Antibody edits against a bacterial cytoplasmic protein

A lone phenylalanine sits on a strand at the heart of this site, flanked by a helix on one side and by further strands and a loop on the other. The target is a bacterial cytoplasmic protein, and the binder is an antibody Fv. Every structure and outcome here is computed, with binding judged from modelled interfaces and never measured.

Target sequence: MIVGVARAELSLPGARGLKDKRRLVKSLVERAQHRFRVSAAEIDHHDTWRRAAVGFACVSTSTRHAHEILSEIAGFVERQDEIVLMDFQVEIR

Starting design: VH: EVQLQQSGPELVKPGASVKISCKTSGYNITHYFMYWVKQSLGKSLEWIGGNSALTGFTTYKQFFKGKATLTVDKSSSTAYMELRSLTSEDSAVYYCARTDFGTGGTFAFWGQGTSVTVSS VL: DIVMTQSQKFMSTSVGDRVSVTCKSSQNINNYLAWYQQKPGQSPKALIYSASNRFSGVPDHFTGSGSGTDFTLTISNVQSADLAEYFCQQDLSDVSTFGGGTKLEIK

Modelled complex:
């Protein structure tokens, strides 16, 4: 069993407060869960409305397939208009 | 052990281009963005930009757009920065750098640096 | 861009002393601050992330403190091996910026 894990480090330069951040991050998390059938959640920077970290996890039978899923997620996150992807950190377990 | 090994010193003429390499070992190059930092004579550090080997995504500080081009070759696990239209203002030591998992945007790993000297 | 200011360019100290390197940001950066050590002829080495957390292998006589706009790297019981330049960095924004550096000289 292969578990692909990723941590997306995000900047939210357009967010105007914590409520605005929660809306953006919740939307990102929910759309990623639906589109990719993965576990996802905000995992850090909860007290900072200009930053967020979102974790992703997928289960696969191959390292190559896990990387493909995580690459698709990274591309999805990169295309979001109000979110800047600062880093996308991967572990394969 | 994570290692970032950069290409050797460059002595070049104004107007030329240079391409600096940063060969990675001890991890999968697609697992982290690669960043580049300029250190001018007199020790200022400047963030240049970053590149994802996973997706090809590239970001630049505005000043370096048009000056620097970041690329990656996954098959050789090597990141590159090309600097074009060199002037004396481009003379500096250039570093590649990588973050670590969960430590934000702090650069936990650095290449040894590549000295670029632009002289007529 | 967020400007990071290290007002002291040079500091002289003696082995065994306690020294504080300061860094100020042009705006509130919460705890999104890192400290680096650069010894002569070497690349920077990360010491502190998130204002106060030491990287593995960093001696515990290095202590990071502060939040908001004012930050301090304290070096207690200074050793000859601490001869280096020290830089702060903010990583709050997608465009990261560094302080100008503080050179520590050991008498």
């Amino acid at each position: 069993m292969i578990v692909g894990v990723a941590r997306a480090e995000l900047s939210l330069p357009g967010a105007r407060g914590l409520k605005d951040k929660r809306r953006l991050v919740k939307s990102l998390v929910e759309r990623a869960q639906h589109r990719f059938r993965v576990s996802a959640a905000e995992i850090d920077h909860h007290d900072t409305w200009r930053r967020a970290a979102v974790g992703f996890a997928c289960v696969s039978t191959s390292t190559r397939h896990a990387h493909e899923i995580l690459s698709e997620i990274a591309g999805f996150v990169e295309r979001q208009d109000e979110i800047v992807l600062m880093d996308f950190q991967v572990e394969i377990r | 052990e994570v290692q970032l090994q950069q290409s050797g010193p460059e002595l070049v003429k104004p107007g030329a281009s240079v391409k600096i390499s940063c060969k990675t070992s001890g991890y999968n190059i697609t697992h982290y963005f690669m960043y580049w930092v300029k250190q001018s004579l007199g020790k200022s550090l400047e963030w240049i930009g970053g590149n994802s080997a996973l997706t090809g995504f590239t970001t630049y500080k505005q000043f370096f757009k048009g000056k620097a081009t970041l690329t990656v070759d996954k098959s050789s696990s090597t990141a590159y920065m090309e600097l074009r239209s060199l002037t004396s203002e481009d003379s500096a030591v250039y570093y590649c750098a990588r973050t670590d998992f969960g430590t934000g945007g702090t650069f936990a790993f650095w290449g040894q640096g590549t000295s670029v000297t632009v002289s007529s | 861009d967020i400007v990071m200011t290290q007002s002291q360019k040079f500091m002289s100290t003696s082995v065994g002393d306690r020294v504080s390197v300061t860094c100020k940001s042009s705006q509130n950066i919460n705890n999104y601050l890192a400290w680096y050590q650069q010894k002569p002829g070497q690349s920077p080495k990360a010491l502190i992330y998130s204002a106060s957390n030491r990287f593995s292998g960093v001696p515990d006589h290095f202590t990071g403190s502060g939040s908001g706009t004012d930050f301090t790297l304290t070096i207690s019981n200074v050793q000859s091996a601490d001869l280096a330049e020290y830089f702060c960095q903010q990583d709050l924004s997608d465009v990261s910026t560094f302080g100008g550096g503080t050179k520590l000289e050991i008498k």

Each chain is numbered sequentially. Residues marked heavy or light belong to the antibody, and all others to the target.

1. Problem: What does aspartate in place of light Ser93, in CDR-L3, do to the starting design? Solution: The edit is predicted to be damaging. The serine only grazes Met86, whereas the aspartate forms a salt bridge with Arg50, and heavy Phe101 gains contact with Val5. However, heavy Phe33 loses its backbone hydrogen bond to Asp87, and heavy Thr55 no longer rests against Glu78. The new charge pair apparently cannot repay these losses, so the starting design remains the running best.

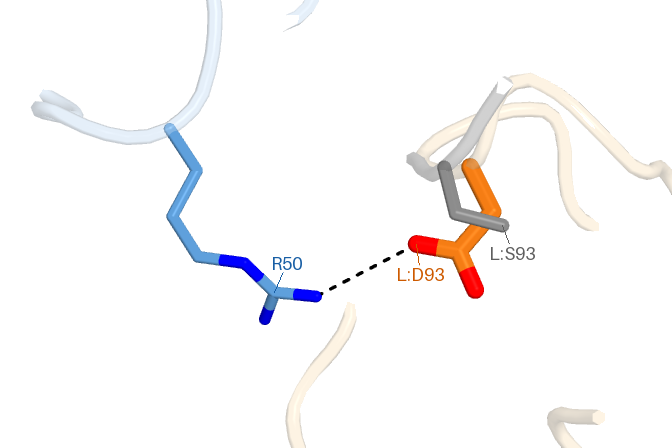
Aspartate in place of light Ser93 near Arg50, with the old side chain gray, the new one orange and target residues blue. The close-ups each come from a single predicted structure, whose polar contacts are dashed; the text counts only contacts that most of the models share.

2. Problem: How does threonine fare in place of light Asp91, in the same loop? Solution: It is predicted to be advantageous and joins the running best. Both residues make a backbone hydrogen bond to Arg51, so the contacts do not explain the gain. Perhaps a neutral side chain is easier to shield from water than a carboxylate with no salt bridge to the target.

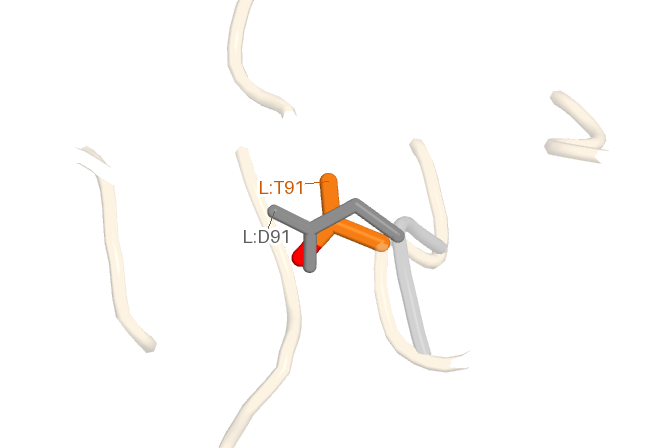
Threonine in place of light Asp91, with no target residue close enough to draw.

3. Problem: Can valine serve in place of heavy Phe33, in CDR-H1? Solution: This variant is predicted to be damaging and is set aside. The phenylalanine lies along Leu85, Met86, Asp87 and Phe88, with a backbone hydrogen bond to Asp87. Valine retains only the packing against Asp87. Heavy Tyr35 gains packing and a hydrogen bond there, but these seem a poor exchange for a ring that covers the strand.

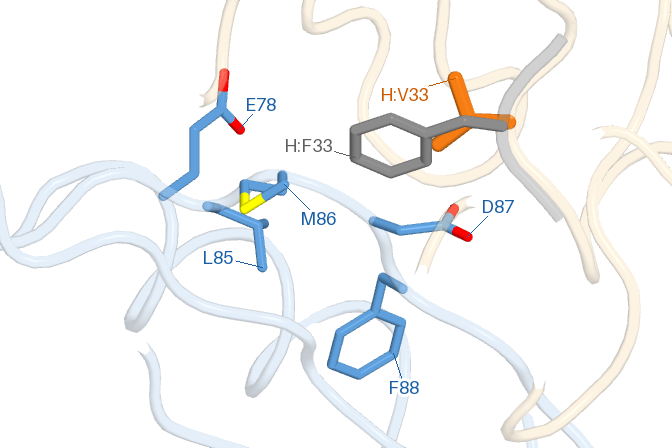
Valine in place of heavy Phe33, beside Glu78 and the stretch from Leu85 to Phe88.

4. Problem: What follows from tyrosine in place of heavy His31, also in CDR-H1? Solution: The change is predicted to be damaging, and the histidine stays. Both residues touch Val90 and bond to it backbone to backbone, but the histidine's hydrogen bond to His67 becomes simple packing. Heavy Thr30 picks up a bond to His67, while heavy Leu54 loses its backbone bond to Ser71. The longer ring probably shifts how these loops meet the helix.

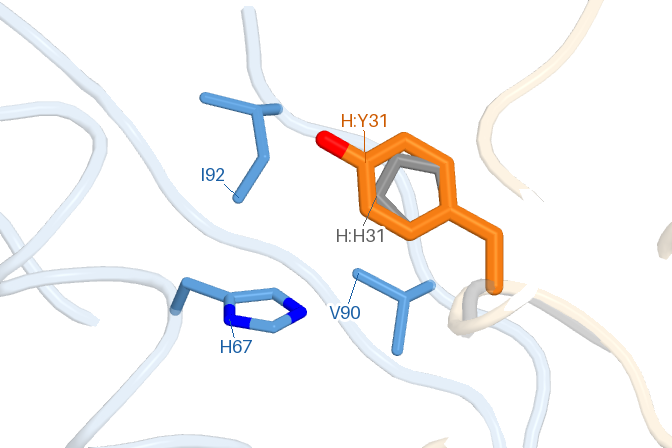
Tyrosine in place of heavy His31, with His67, Val90 and Ile92.

5. Problem: What happens with valine in place of heavy Leu54, in CDR-H2? Solution: Valine is predicted to be damaging and is not kept. Leucine bridges helix and strand, touching Ser71 and Phe88 and making a backbone hydrogen bond to Ser71. Valine keeps only the packing with Ser71, suggesting that it is too short. Heavy Thr55 also loses its Ala74 contact and Glu78 bond, and the bond to His67 passes from heavy His31 to heavy Thr30.

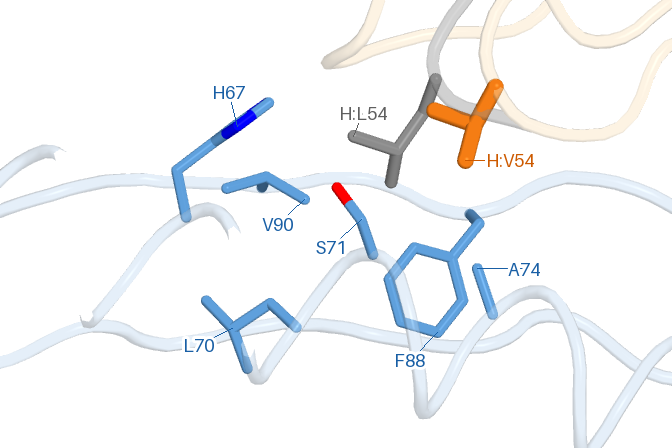
Valine in place of heavy Leu54, among His67, Leu70, Ser71, Ala74, Phe88 and Val90.

6. Problem: How does the complex respond to arginine in place of light Tyr32, in CDR-L1? Solution: The edit is predicted to be severely damaging and is dropped. Tyrosine hydrogen bonds to His45 and nestles against His45, Thr48 and Arg51. With arginine, no reliable binding arrangement emerges, so its contacts cannot be described. Losing the ring and bringing a positive charge near Arg51 are both plausible causes.

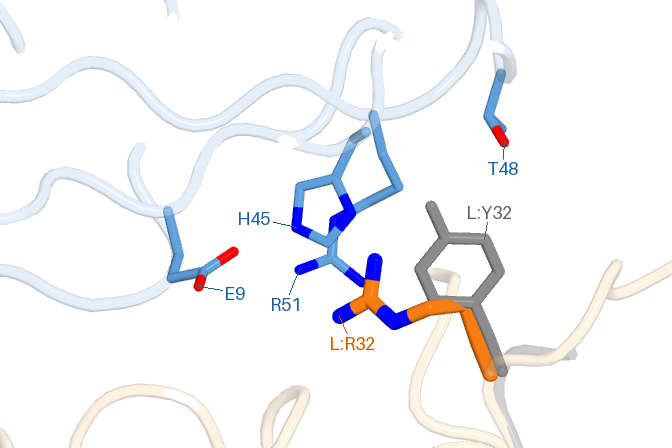
Arginine in place of light Tyr32, laid onto the earlier design's pose, with Glu9, His45, Thr48 and Arg51.

7. Problem: What is the effect of leucine in place of heavy Phe101, in CDR-H3? Solution: Leucine is predicted to be tolerated, with essentially no change, and the running best keeps phenylalanine. Either side chain leans against Arg7 and Gln89, so aromaticity seems unnecessary here. Heavy Gly102 loses its backbone hydrogen bond to Gln89 at no evident cost.

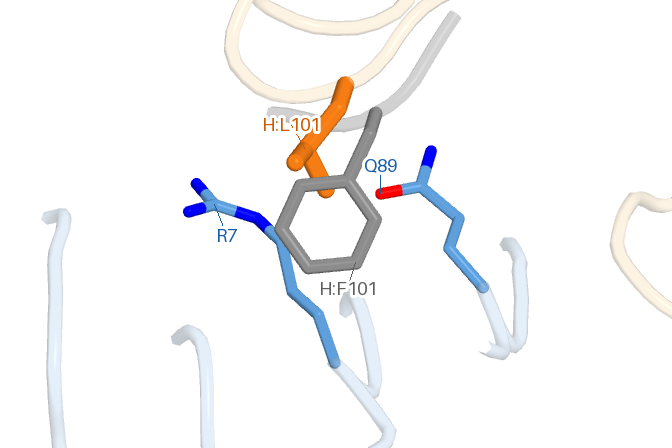
Leucine in place of heavy Phe101, next to Arg7 and Gln89.

8. Problem: And leucine in place of its neighbour, heavy Gly102? Solution: Here the substitution is predicted to be strongly damaging, so glycine remains. The leucine reaches Arg7, but the glycine's backbone hydrogen bond to Gln89 disappears, as do those from heavy Asp100 to Gln89 and heavy Leu54 to Ser71. Since the previous variant loses the glycine's bond harmlessly, the likelier cause is crowding or a loop shape that needs glycine.

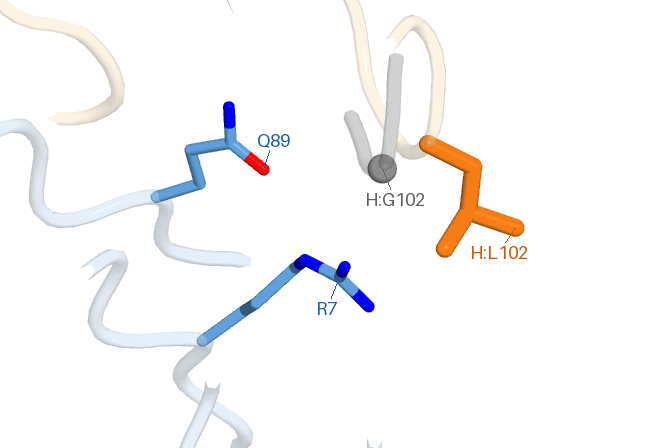
Leucine in place of heavy Gly102, next to Arg7 and Gln89.

9. Problem: What comes of phenylalanine in place of light Leu92, in CDR-L3? Solution: It too is predicted to be strongly damaging and is discarded. Leucine lies against Arg50 and Arg51, whose long side chains offer some nonpolar surface. Phenylalanine merely brushes Thr48, Arg51 and Met86, although heavy Phe101 gains contact with Glu91. The rigid ring presumably cannot settle where the branched chain does.

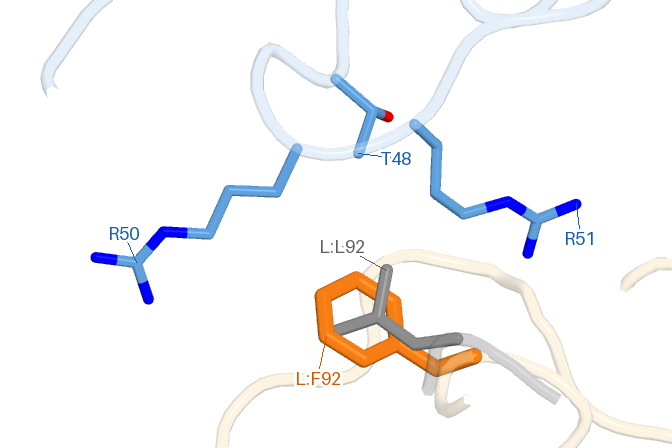
Phenylalanine in place of light Leu92, with Thr48, Arg50 and Arg51.

10. Problem: Does glutamate in place of light Asp94, further along CDR-L3, make a difference? Solution: The edit is predicted to be advantageous and is carried forward with light Thr91. Both acids touch Val84, and no new contact accounts for the improvement. The extra methylene may fit better against the valine while letting the charge reach water.

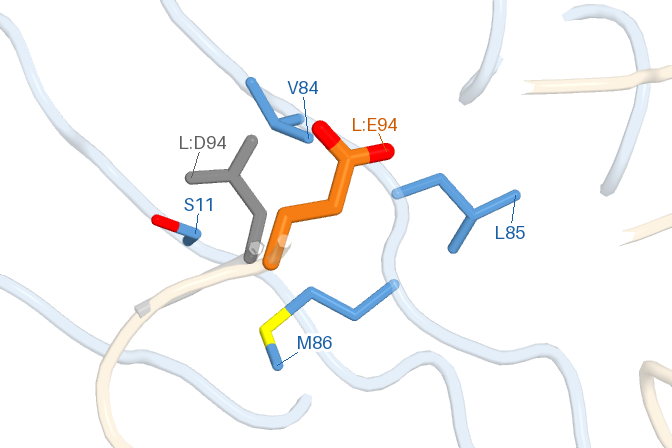
Glutamate in place of light Asp94, near Ser11, Val84, Leu85 and Met86.

11. Problem: How does asparagine perform in place of heavy Phe57, in CDR-H2? Solution: This variant is predicted to be tolerated, performing about as well as the running best, which stays unchanged. The small amide rests against Glu78 as the ring does, suggesting that this contact needs little hydrophobic bulk.

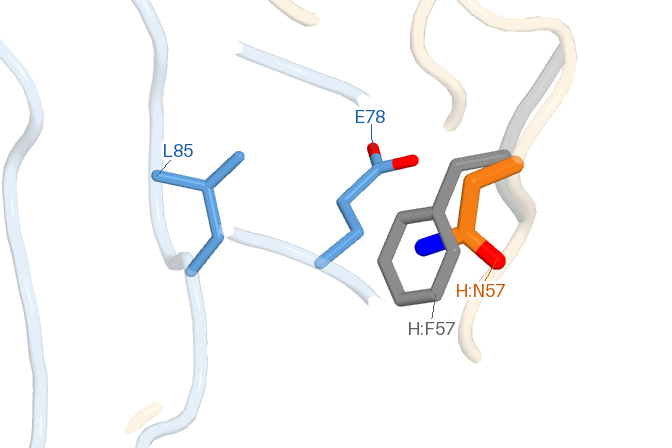
Asparagine in place of heavy Phe57, with Glu78 and Leu85.

12. Problem: What about serine in place of heavy Leu54, back in the middle of CDR-H2? Solution: Serine is predicted to be damaging, and leucine is retained. It hydrogen bonds to Ser71 but gives up the packing against Ser71 and Phe88. Heavy Tyr32 and heavy Tyr35 gain bonds to Glu91 and Asp87 respectively, while heavy His31 loses a bond to the Val90 backbone and heavy Phe33 its bond to Asp87. Valine and serine both fall short of Phe88, which points to leucine's nonpolar reach as the useful property.

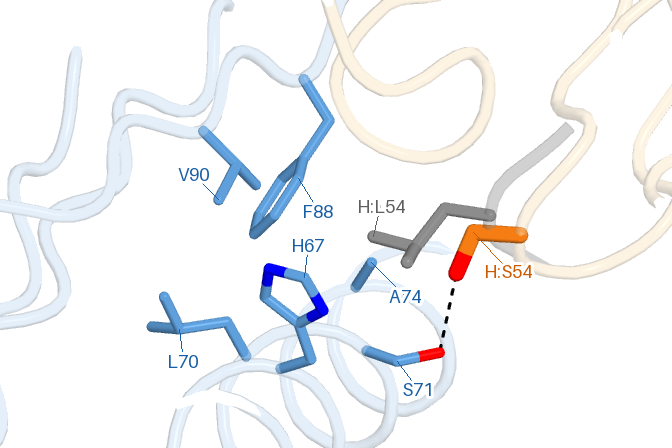
Serine in place of heavy Leu54, among His67, Leu70, Ser71, Ala74, Phe88 and Val90.

13. Problem: What results from glutamate in place of heavy Tyr35, at the end of CDR-H1? Solution: The variant is predicted to be severely damaging and is rejected. Tyrosine hydrogen bonds to the backbone of Met86. Glutamate instead forms a salt bridge with Arg64, but with the antibody docked differently. That bridge probably reflects the loss of the original fit, where a shorter, charged side chain would replace the tyrosine poorly.

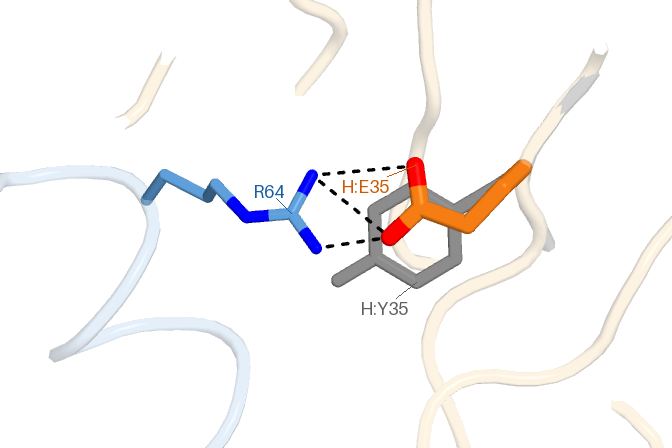
Glutamate in place of heavy Tyr35 near Arg64, with the old binder laid onto the new pose.

14. Problem: Where does alanine in place of heavy Asp100, in CDR-H3, leave the design? Solution: Alanine is predicted to be advantageous and enters the running best. The aspartate makes a backbone hydrogen bond to Gln89, which alanine scarcely contacts, so the contacts alone do not explain the result. Removing a negative charge near a strand that carries Asp87 and Glu91 may outweigh the lost bond.

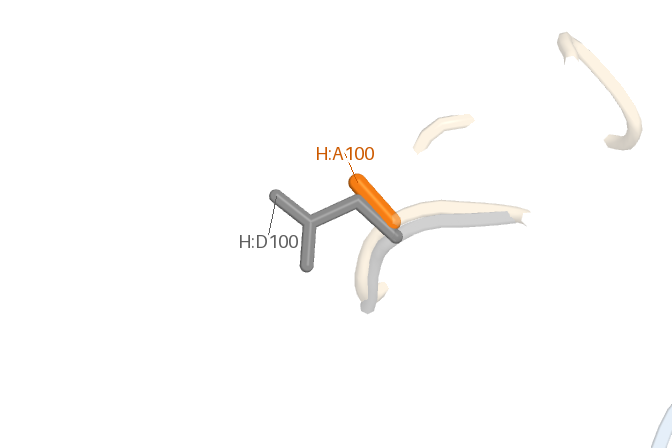
Alanine in place of heavy Asp100, with no target residue close enough to draw.

15. Problem: How does asparagine behave in place of heavy Thr55, in CDR-H2? Solution: This swap is predicted to be strongly damaging, and threonine stays. Threonine fits against Ala74 and Glu78 and hydrogen bonds to Glu78. Asparagine only skims Ser71, Ala74 and Gly75. Polarity alone seems insufficient, as this helix face appears to suit threonine's compact pairing of methyl and hydroxyl groups.

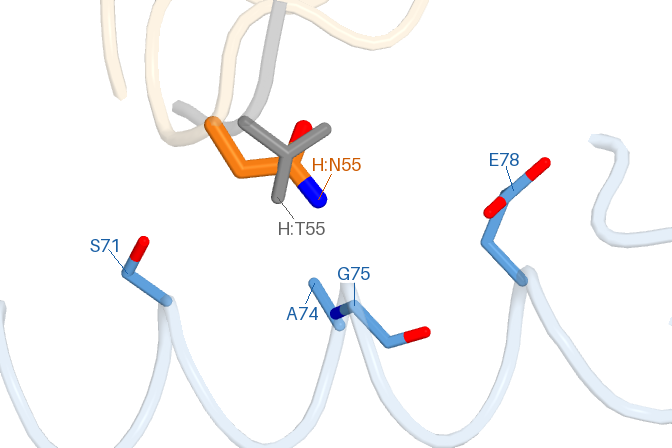
Asparagine in place of heavy Thr55, facing Ser71, Ala74, Gly75 and Glu78.

16. Problem: What does arginine do in place of heavy Ser52, in the same loop? Solution: It is predicted to be strongly damaging and is not adopted. Serine hardly meets Glu78, whereas arginine forms a salt bridge with it and bonds to the Leu85 backbone. Heavy Tyr32, Tyr35 and Phe101 also gain contacts. Yet heavy His31 loses a bond to the Val90 backbone and heavy Phe33 its bond to Asp87, suggesting that the bulky arginine disturbs the fit along the strand.

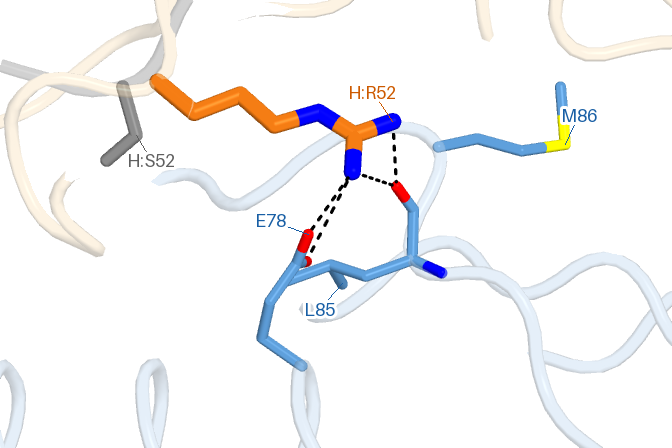
Arginine in place of heavy Ser52, with Glu78, Leu85 and Met86.

The overall best carries light Thr91, light Glu94 and heavy Ala100. It is predicted to bind far better than the starting design, and its modelled interface is confident.

Final design: VH: EVQLQQSGPELVKPGASVKISCKTSGYNITHYFMYWVKQSLGKSLEWIGGNSALTGFTTYKQFFKGKATLTVDKSSSTAYMELRSLTSEDSAVYYCARTAFGTGGTFAFWGQGTSVTVSS VL: DIVMTQSQKFMSTSVGDRVSVTCKSSQNINNYLAWYQQKPGQSPKALIYSASNRFSGVPDHFTGSGSGTDFTLTISNVQSADLAEYFCQQTLSEVSTFGGGTKLEIK

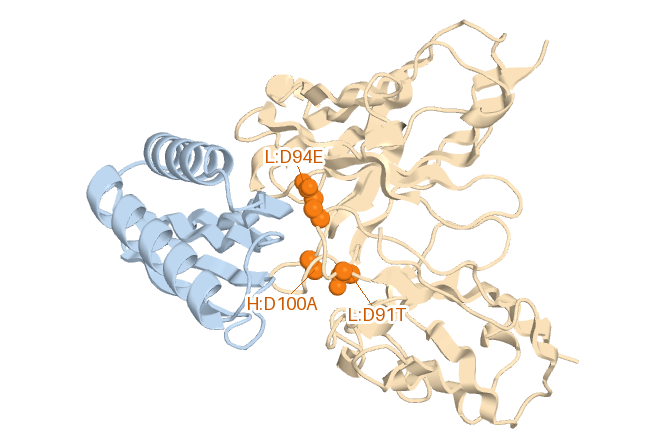
The whole final complex, with the target pale blue, the binder pale orange and side chains that differ from the start as orange spheres.

The predictions favor a binder that covers the strand from Leu85 to Val90, with an aromatic ring at heavy 33, tyrosine at heavy 35 reaching the Met86 backbone, and histidine at heavy 31 linking Val90 to His67. Along the helix, they favor leucine at heavy 54 spanning Ser71 and Phe88, threonine at heavy 55 against Ala74 and Glu78, and a small residue at heavy 52. The patch around His45, Thr48, Arg50 and Arg51 suits tyrosine at light 32 and leucine at light 92. Heavy 57 and 101 allow some latitude.

The modelled gains come from replacing aspartates, with neutral residues at light 91 and heavy 100 and a longer acid at light 94. The predictions argue against adding bulk at heavy Gly102, shortening the side chains that reach Phe88, and gaining salt bridges at the expense of the existing fit along the strand.